A nanobody against a DUF1573 domain-containing protein

The surface covered by the binder consisted of short stretches of strand, the loop between them and the lysine-rich tail of a DUF1573 domain-containing protein from Bacteroidota. It offered exposed backbone for hydrogen bonding beside a small nonpolar patch. The binder was a nanobody (VHH) of 113 residues. Every structure and outcome described here was computed, and nothing was measured.

Target sequence: MKKLLFLASFLIGINVFAQAPETPVKFEATKHSFGQVPQSIPVTTTFSFTNTSDKPVIIETATAECGCTTPEYPKTPILKGQTGAIKVTYNAASPGKFTKNVHVKVASVQQPFLLTIDGEVVPKKSK

Starting nanobody sequence: EVQLVESGGGVVQPGGSLRLSCVASRIDYRLGVMAWYRQTPGNQRDWLATITRDGSPFYADSVKGRFTVSRDNAKNTVYLQMNSLRPEDTALYYCRDMEGDYWGQGTLVTVSS

Predicted complex (target, then binder):
């Protein structure tokens, strides 16, 4: 009789620890492929996100791996349910295939978000 | 939300000419640095030409001397003049806005006798 009551308490503990933390930001996409791009002609894309939380979202920084990649981000809070964007421009100075990352630090979120661009820079000649 | 529209494709004999056009369907969108690409079945889109906002052109070796990219900013339009066309120029031709990475739907060019 008393041993059956211990089994009920056991089930509560399992369910609580299985859930992943909710993040306040949902990106529509985290990767963008530019394909072929001409050398030294900058190319730009945006990474759109939505604030899925009840609190304002603040982007603290967006950091590129090199000066070849320039991120731009909103400097004002993104309110509940609103959309923001990270603009990423690649300068295409070096020929060949590329893969570049941008790390986006959101206030009160410990793990930065990772955005990735890729493509191939092809040599060009002026007329 | 930005739509690019190519036009001017068609069927032409070898040695012939065609002029392609590219516009934005949104009246309030100004075309940025613009490029032309082409695609054959089973292959990736190949870069052909780029024109800067101020009208400076650049070309891939495969089309230099035969193709001319130009723009009319008052009409918000970019052109590709294609001369001395060859059967290997048969492809679907796309315009691209490099400052937002927008593409058109493509216009078909067929070069055959």
């Amino acid at each position: 009789m008393k041993k059956l009551l211990f089994l009920a308490s056991f089930l509560i503990g399992i369910n609580v620890f299985a859930q992943a933390p909710e993040t306040p930001v949902k990106f529509e996409a985290t990767k963008h492929s530019f394909g072929q791009v001409p050398q030294s002609i900058p190319v730009t894309t945006t990474f759109s996100f939505t604030n899925t939380s009840d609190k304002p979202v603040i982007i603290e920084t967006a950091t590129a791996e090199c000066g070849c990649t320039t991120p731009e981000y909103p400097k004002t809070p993104i309110l509940k349910g609103q959309t923001g964007a990270i603009k990423v421009t690649y300068n295409a100075a070096s020929p060949g295939k590329f893969t570049k990352n941008v790390h986006v630090k959101v206030a009160s979120v410990q793990q930065p978000f990772l955005l990735t661009i890729d493509g191939e820079v092809v040599p060009k000649k002026s007329k | 939300e930005v739509q690019l529209v190519e036009s001017g494709g068609g069927v032409v004999q070898p040695g012939g000419s065609l002029r392609l056009s590219c516009v934005a369907s949104r009246i309030d969108y100004r075309l940025g640095v613009m490029a032309w690409y082409r695609q054959t079945p089973g292959n990736q889109r190949d870069w052909l030409a780029t024109i800067t906002r101020d009208g400076s052109p650049f070309y891939a070796d495969s089309v230099k001397g035969r193709f001319t990219v130009s723009r009319d900013n008052a009409k918000n339009t970019v052109y590709l003049q294609m001369n001395s066309l060859r059967p290997e120029d048969t492809a679907l031709y796309y315009c691209r806005d490099m400052e937002g990475d927008y593409w058109g739907q493509g216009t078909l060019v067929t070069v055959s006798s």

Numbering is sequential along each chain and follows no antibody scheme. In the starting model, R96 of the binder's CDR3 hydrogen bonded to the backbone of target F34 and Q36, while M98 lay against target V37, P38 and V43. Binder D101 hydrogen bonded to target H32 and rested on F34, and both M98 and D101 paired backbone to backbone with target T44. In CDR2, T50 and F58 covered target I41. Framework residues Y37 and W47 hydrogen bonded to target Q36, and D61 formed a salt bridge with target K125.

All changes were made in the binder. Each candidate was built from, and compared with, the best design up to that point, called the baseline.

1. Introduced into the starting binder, F58Y/M98W was a large predicted setback for binding. F58 had rested on target I41, K124 and S126, and M98 on V37, P38 and V43. The variant could not be placed reliably on the target. Tryptophan may have been too bulky for the methionine site, although the added hydroxyl at 58 could also have contributed.

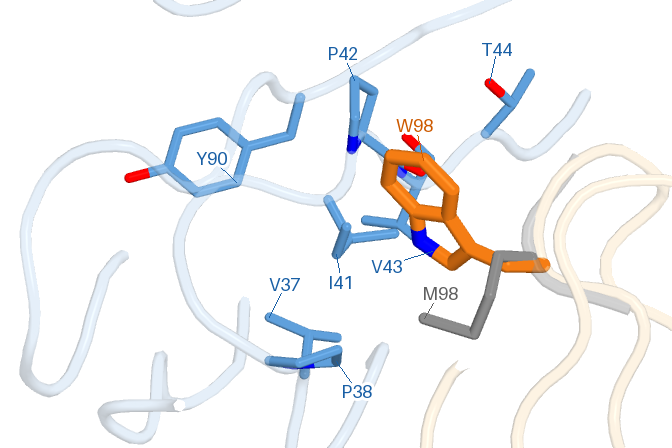
M98W overlaid on the baseline pose near target V37, P38 and V43, with the old side chain gray, the new one orange and target residues blue. Throughout, dashed lines are the polar contacts of just the one model drawn; the text follows the consensus of the predictions, so the two can differ.

2. P57D/G100E gave what was likely a far poorer binder than the baseline. P57 in CDR2 had only grazed target K127, and G100 in CDR3 only T44, yet no dependable complex emerged. Such slight contacts do not explain the result. Replacing proline and glycine may have altered the loop shapes, and the changes also added negative charge.

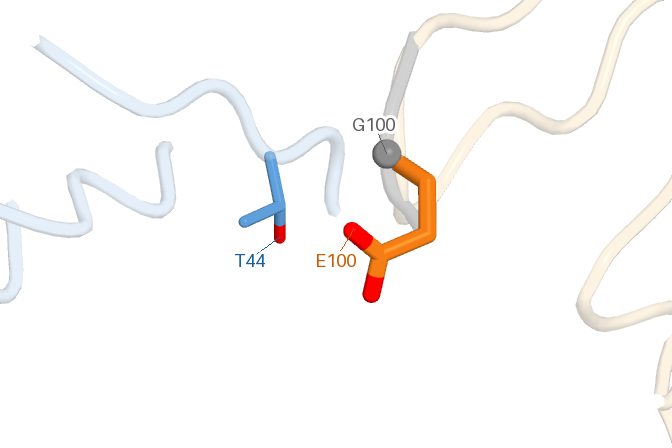
G100E overlaid on the baseline pose beside target T44.

3. Were the binder to take on T50W/R96I, the expected result would be a large loss of binding. The model gave no clear binding arrangement. Isoleucine cannot reproduce the side-chain hydrogen bonds from R96 to the backbone of target F34 and Q36, and tryptophan may have crowded the place where the small T50 met target I41.

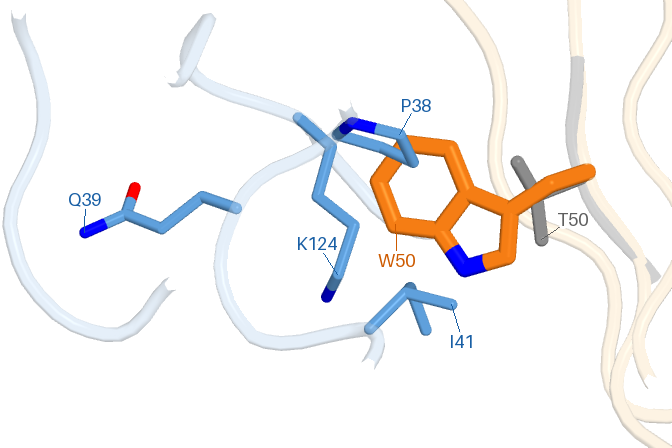
T50W overlaid on the baseline pose among target P38, Q39, I41 and K124.

4. For F58L/M98F, predicted binding to the target was higher. F98 kept the backbone hydrogen bond to target T44 and the packing on P38 and V43, and exchanged V37 for I41. L58 gave up the contacts with target I41, K124 and S126 and only brushed P38. A flat, rigid ring at 98 plausibly suited the nonpolar patch, but neither change was tested alone. This candidate became the baseline.

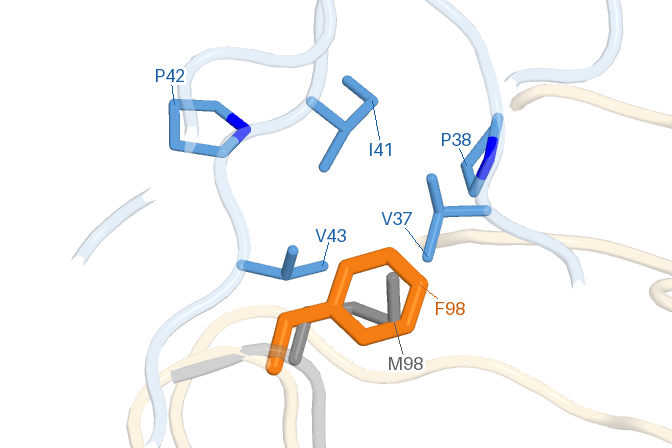
M98F with target V37, P38, I41, P42 and V43.

5. The computed effect of T50K/R96Y/F98Y/G100Y on binding was strongly negative, and the position of the nanobody became uncertain. The changes put a charge at 50, next to nonpolar target I41, and removed the arginine that had bonded to the target backbone. They also added a hydroxyl to the ring at 98 and bulk at 100, near target T44 and T45. Any of these might have been responsible.

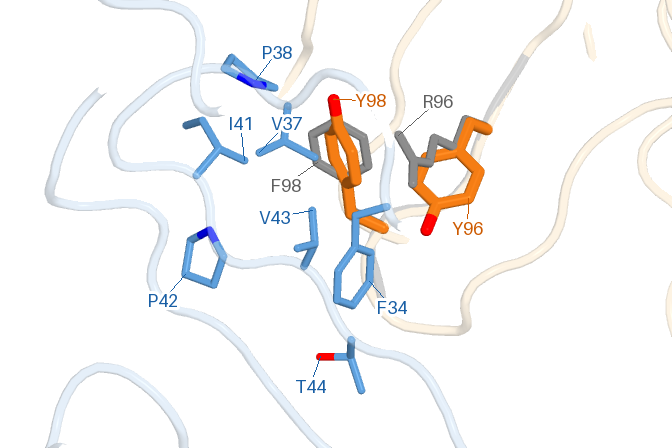
F98Y and R96Y overlaid on the baseline pose near target F34, P38, I41 and V43.

6. In the V33F/T50V/F98Y/G100R variant, modelled recognition of the target was much poorer, with no trustworthy complex. V33 in CDR1 had lightly touched target I41, on which T50 and F98 both packed, so three of the changes converged on one target side chain. Crowding there, or a hydroxyl against the nonpolar patch, could account for the loss. The part played by R100 could not be separated.

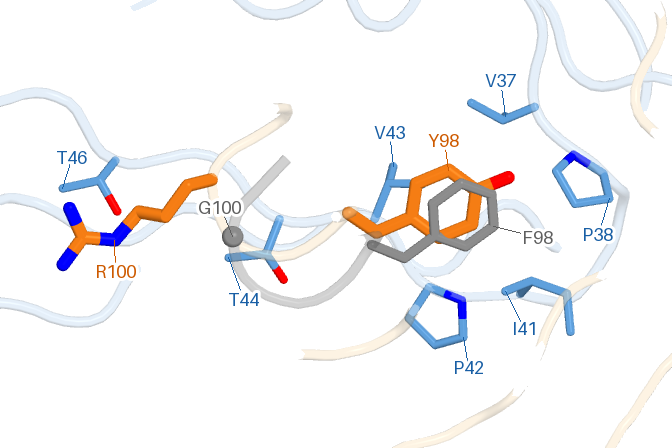
F98Y and G100R with target P38, I41, V43, T44 and T46.

7. Introducing R96G/F98W/E99P/D101G was a severe setback for predicted binding. No credible placement remained. The glycines removed the side chains that had hydrogen bonded to target F34, Q36 and H32. Together with a larger ring at 98 and a proline at 99, they probably also disturbed the stretch of CDR3 that paired with target T44.

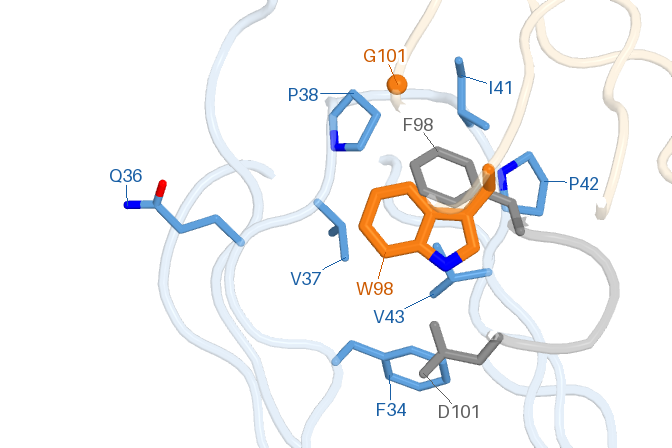
F98W and D101G with target F34, Q36, P38, I41 and V43.

8. With T50I/L58G/F98N/E99D, the binder was likely far poorer than the baseline, and its orientation was unresolved. The small, polar N98 seemed ill suited to covering target P38, I41 and V43 as phenylalanine had. L58 and E99 had made only glancing contacts, with target P38 and T44 respectively, while I50 enlarged a side chain already against target I41.

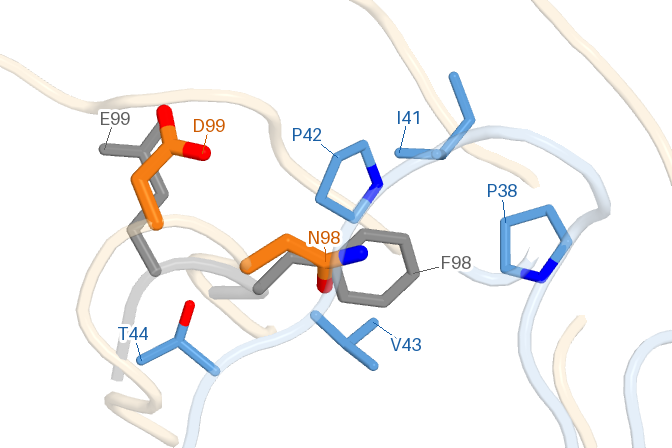
F98N and E99D with target P38, I41, V43 and T44.

9. Adopting D28T/D54G/S56K/G100R was expected to bring a large improvement in binding. Positions 28, 54 and 56 made no lasting target contact before or after, and R100 only skimmed target T44. Elsewhere, D101 gained packing on target H32 and L58 now lay against I41, while the hydrogen bond from D46 to target Q36 and the contact of W47 with V122 disappeared. These shifts do not readily explain so large a gain, which may have arisen from loop shape or a more positive net charge. All four changes passed into the new baseline.

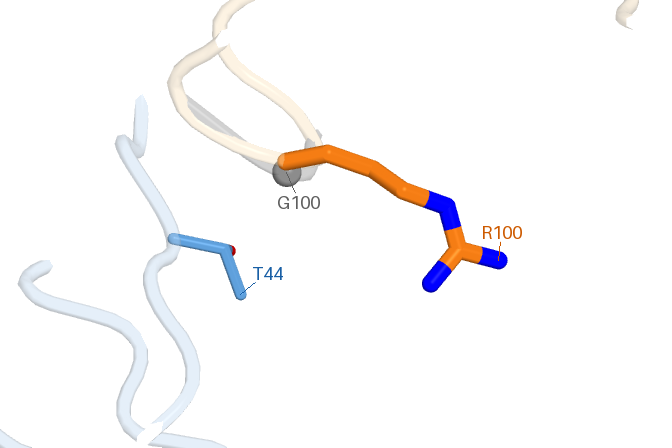
G100R beside target T44.

10. For K56R/L58F/F98M/R100G, computed binding was much lower, and no reliable complex formed in the model. The candidate restored the starting residues at 58, 98 and 100, giving up the leucine on target I41 and the ring on P38, I41 and V43. Since the starting design had adopted a defined pose with those same residues, their effect apparently depended on the surrounding sequence.

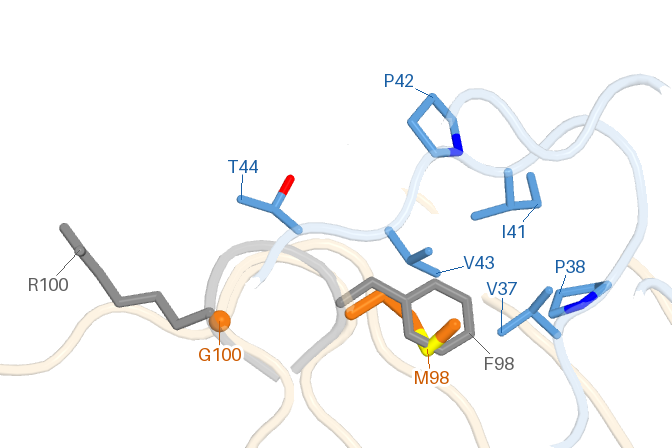
F98M and R100G with target P38, I41, V43 and T44.

11. The effect of K56E/L58F/F98L/E99L on predicted binding was sharply negative. L98 still met target P38 and V43 and bonded to the T44 backbone, but both it and F58 lost target I41, with F58 lying instead on K124 and S126. E56 made no steady contact, L99 brushed target P42 and T44, and D101 no longer packed on H32. Framework contacts gained with target Q36 and V122 did not compensate, which suggested that covering I41 or H32 mattered more.

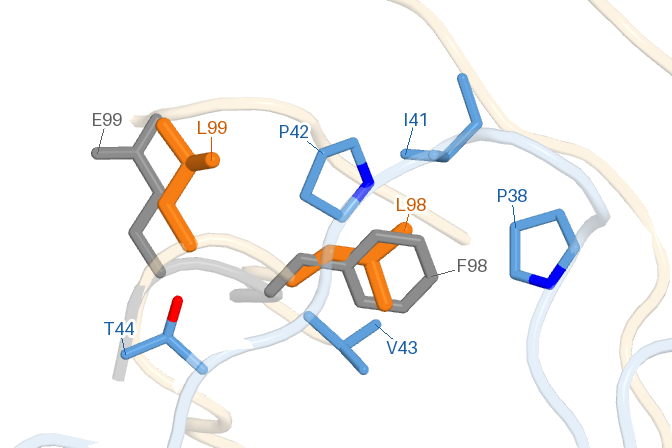
F98L and E99L with target P38, I41, P42, V43 and T44.

12. In the L58I/D101Q variant, recognition of the target was predicted to be far poorer. The model did not settle on a binding mode. D101 had hydrogen bonded to target H32, rested on H32 and F34, and paired with the T44 backbone. The longer, neutral glutamine may have spoiled that geometry, while isoleucine, which branches closer to the backbone than leucine, may have fitted target I41 differently.

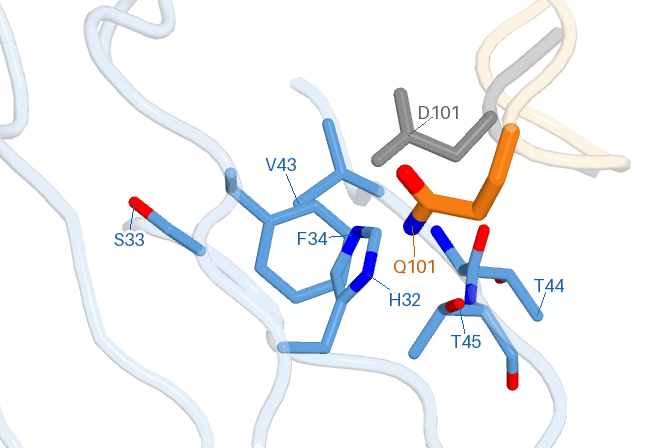
D101Q overlaid on the baseline pose near target H32, F34, T44 and T45.

13. Brought into the baseline, R96V/R100T was a major setback for modelled binding, leaving no convincing placement. R100 had been only marginally in contact with target T44, whereas R96 had bonded to the backbone of F34 and Q36. The short, nonpolar valine cannot supply those bonds, making it the likelier cause, though both changes removed positive charge.

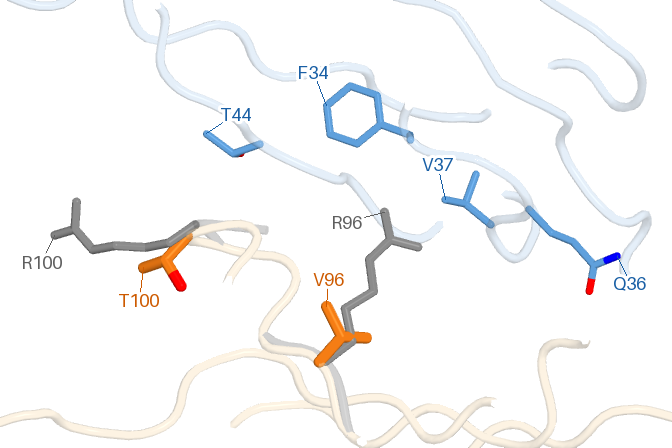
R96V and R100T overlaid on the baseline pose near target F34, Q36, V37 and T44.

14. T50A/L58F/E99G/R100K yielded what was likely a much weaker binder than the baseline. A50 only grazed target P38 and I41, and positions 99 and 100 lost their slight contact with T44. D101 lost both its packing on target H32 and its backbone bond to T44. F58 kept I41 and, with D61 and K64, gained contacts along the target's tail, while binder Q44 met target Q36. These additions were apparently a poor exchange for a closely seated CDR3.

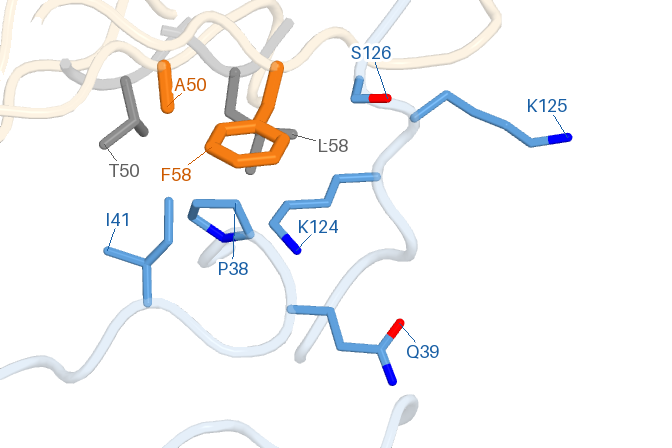
L58F and T50A with target P38, I41, K124, K125 and S126.

15. Were the baseline to acquire V33A/L58F/F98M/D101S, a large loss of binding would be expected. The predicted arrangement was unreliable. Serine is uncharged and may have been too short to reach target H32 as D101 had. The other changes all affected residues touching target I41, and the return of F58 and M98 echoed the failure of candidate 10.

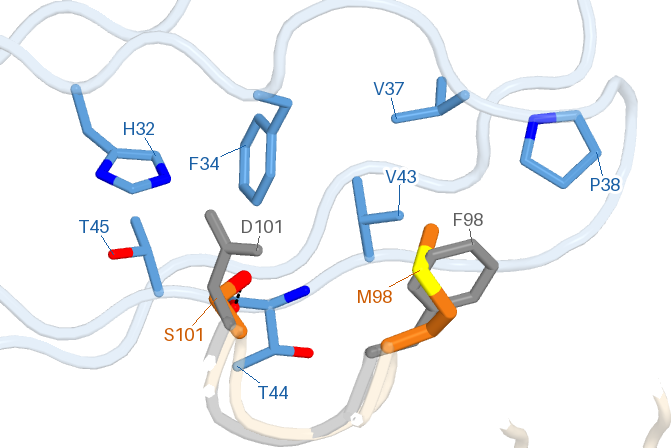
F98M and D101S with target H32, F34, P38, V43 and T44.

16. For R96I/D101Y, predicted binding was far lower, and no well-supported complex was obtained. Both charged side chains that had hydrogen bonded to the target's H32 to Q36 segment were replaced, one by a nonpolar group and the other by a large ring. Retaining F98 was therefore not enough to hold the modelled interface together.

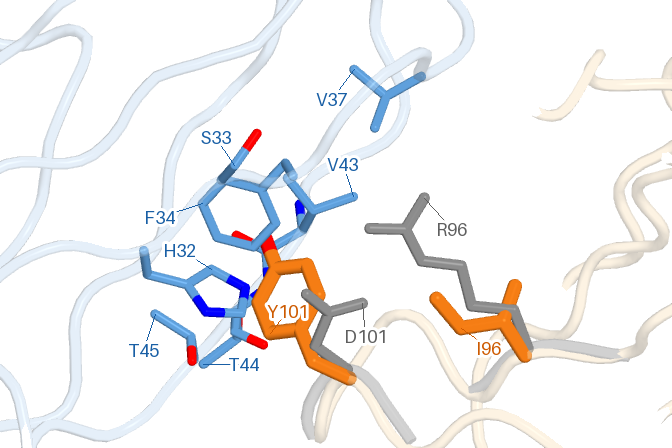
D101Y and R96I overlaid on the baseline pose near target H32, F34, V37 and T44.

17. The modelled effect of L58V/R96N/F98L/R100Y on binding was heavily negative, with the binder's location left in doubt. Asparagine can donate hydrogen bonds, but probably lacked the reach of R96 toward target F34 and Q36. The smaller residues at 58 and 98 may also have uncovered target I41, while Y100 removed a charge near T44.

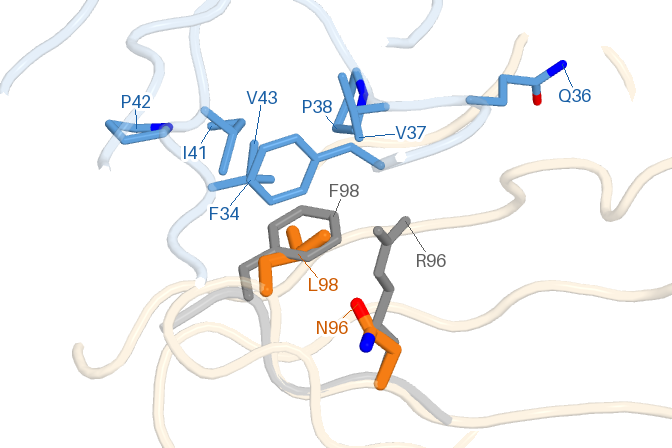
F98L and R96N overlaid on the baseline pose near target F34, Q36, P38, I41 and V43.

18. In the L58M/E99L variant, computed recognition of the target was much poorer, and no pose could be trusted. L58 had packed on target I41, and E99 had scarcely met T44. These modest contacts leave the size of the loss unexplained, especially as L99 had been compatible with a defined pose in candidate 11.

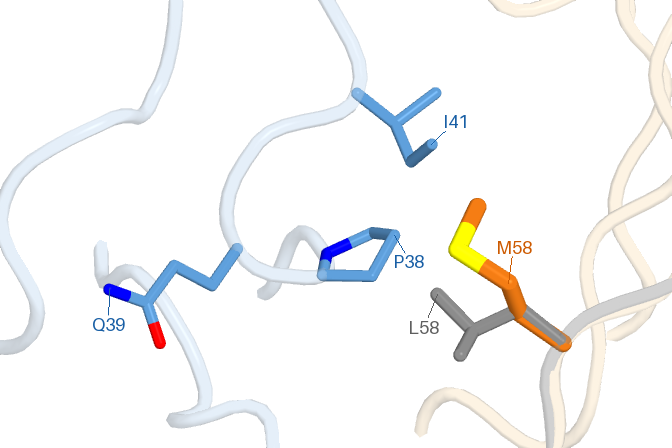
L58M overlaid on the baseline pose near target P38, Q39 and I41.

19. Introduced together, V33T/L58V/R96N/F98W were a large setback for predicted binding. The model again offered no dependable complex. The changes altered the residues at 33 and 58 beside target I41, shortened the hydrogen bond donor facing F34 and Q36, and enlarged the ring on P38, I41 and V43. Both N96 and W98 had appeared in earlier failures, always alongside other changes.

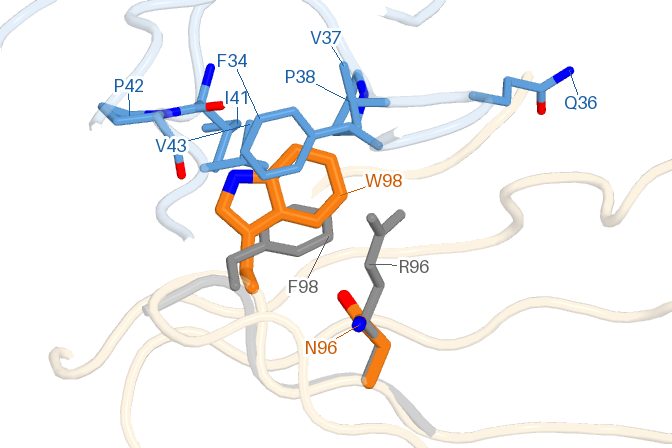
F98W and R96N overlaid on the baseline pose near target F34, Q36, P38, I41 and V43.

The best design overall was candidate 9, which carried D28T/D54G/S56K/F58L/M98F/G100R relative to the start. It was predicted to bind far better than the starting nanobody, although its modelled interface was only moderately confident.

Final nanobody sequence: EVQLVESGGGVVQPGGSLRLSCVASRITYRLGVMAWYRQTPGNQRDWLATITRGGKPLYADSVKGRFTVSRDNAKNTVYLQMNSLRPEDTALYYCRDFERDYWGQGTLVTVSS

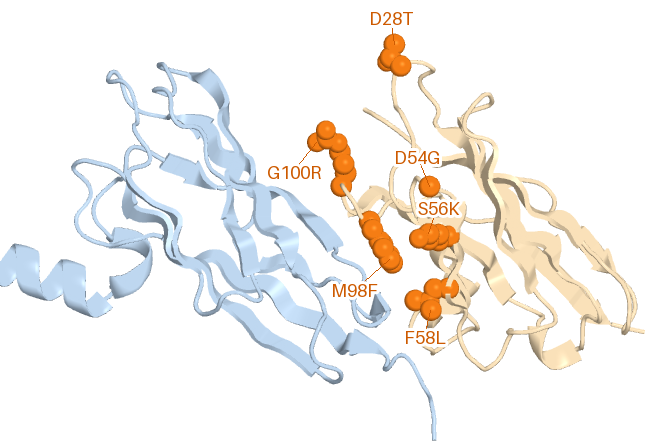
The whole final complex, with the target pale blue, the binder pale orange and the side chains that differ from the start shown as orange spheres.

The predictions favored a binder that combined hydrogen bonds to the target's strands with a close cover over its nonpolar patch. They favored a long donor, arginine, at binder position 96 for the backbone of target F34 and Q36, and a short acid, aspartate, at 101 for H32. Phenylalanine at 98 covered target P38, I41 and V43, with T50 and L58 also on I41. The backbone at 98 and 101 paired with target T44, and framework Y37 and W47 held Q36. T28, G54, K56 and R100 were favored as a group, despite making little or no contact.

Because changes always came in combination, these preferences remain inferences. The predictions argued against replacing R96 or D101, moving from phenylalanine to a larger, smaller or more polar residue at 98, altering the small threonine at 50, and trading contacts at target I41 or H32 for more contact with the lysine-rich tail.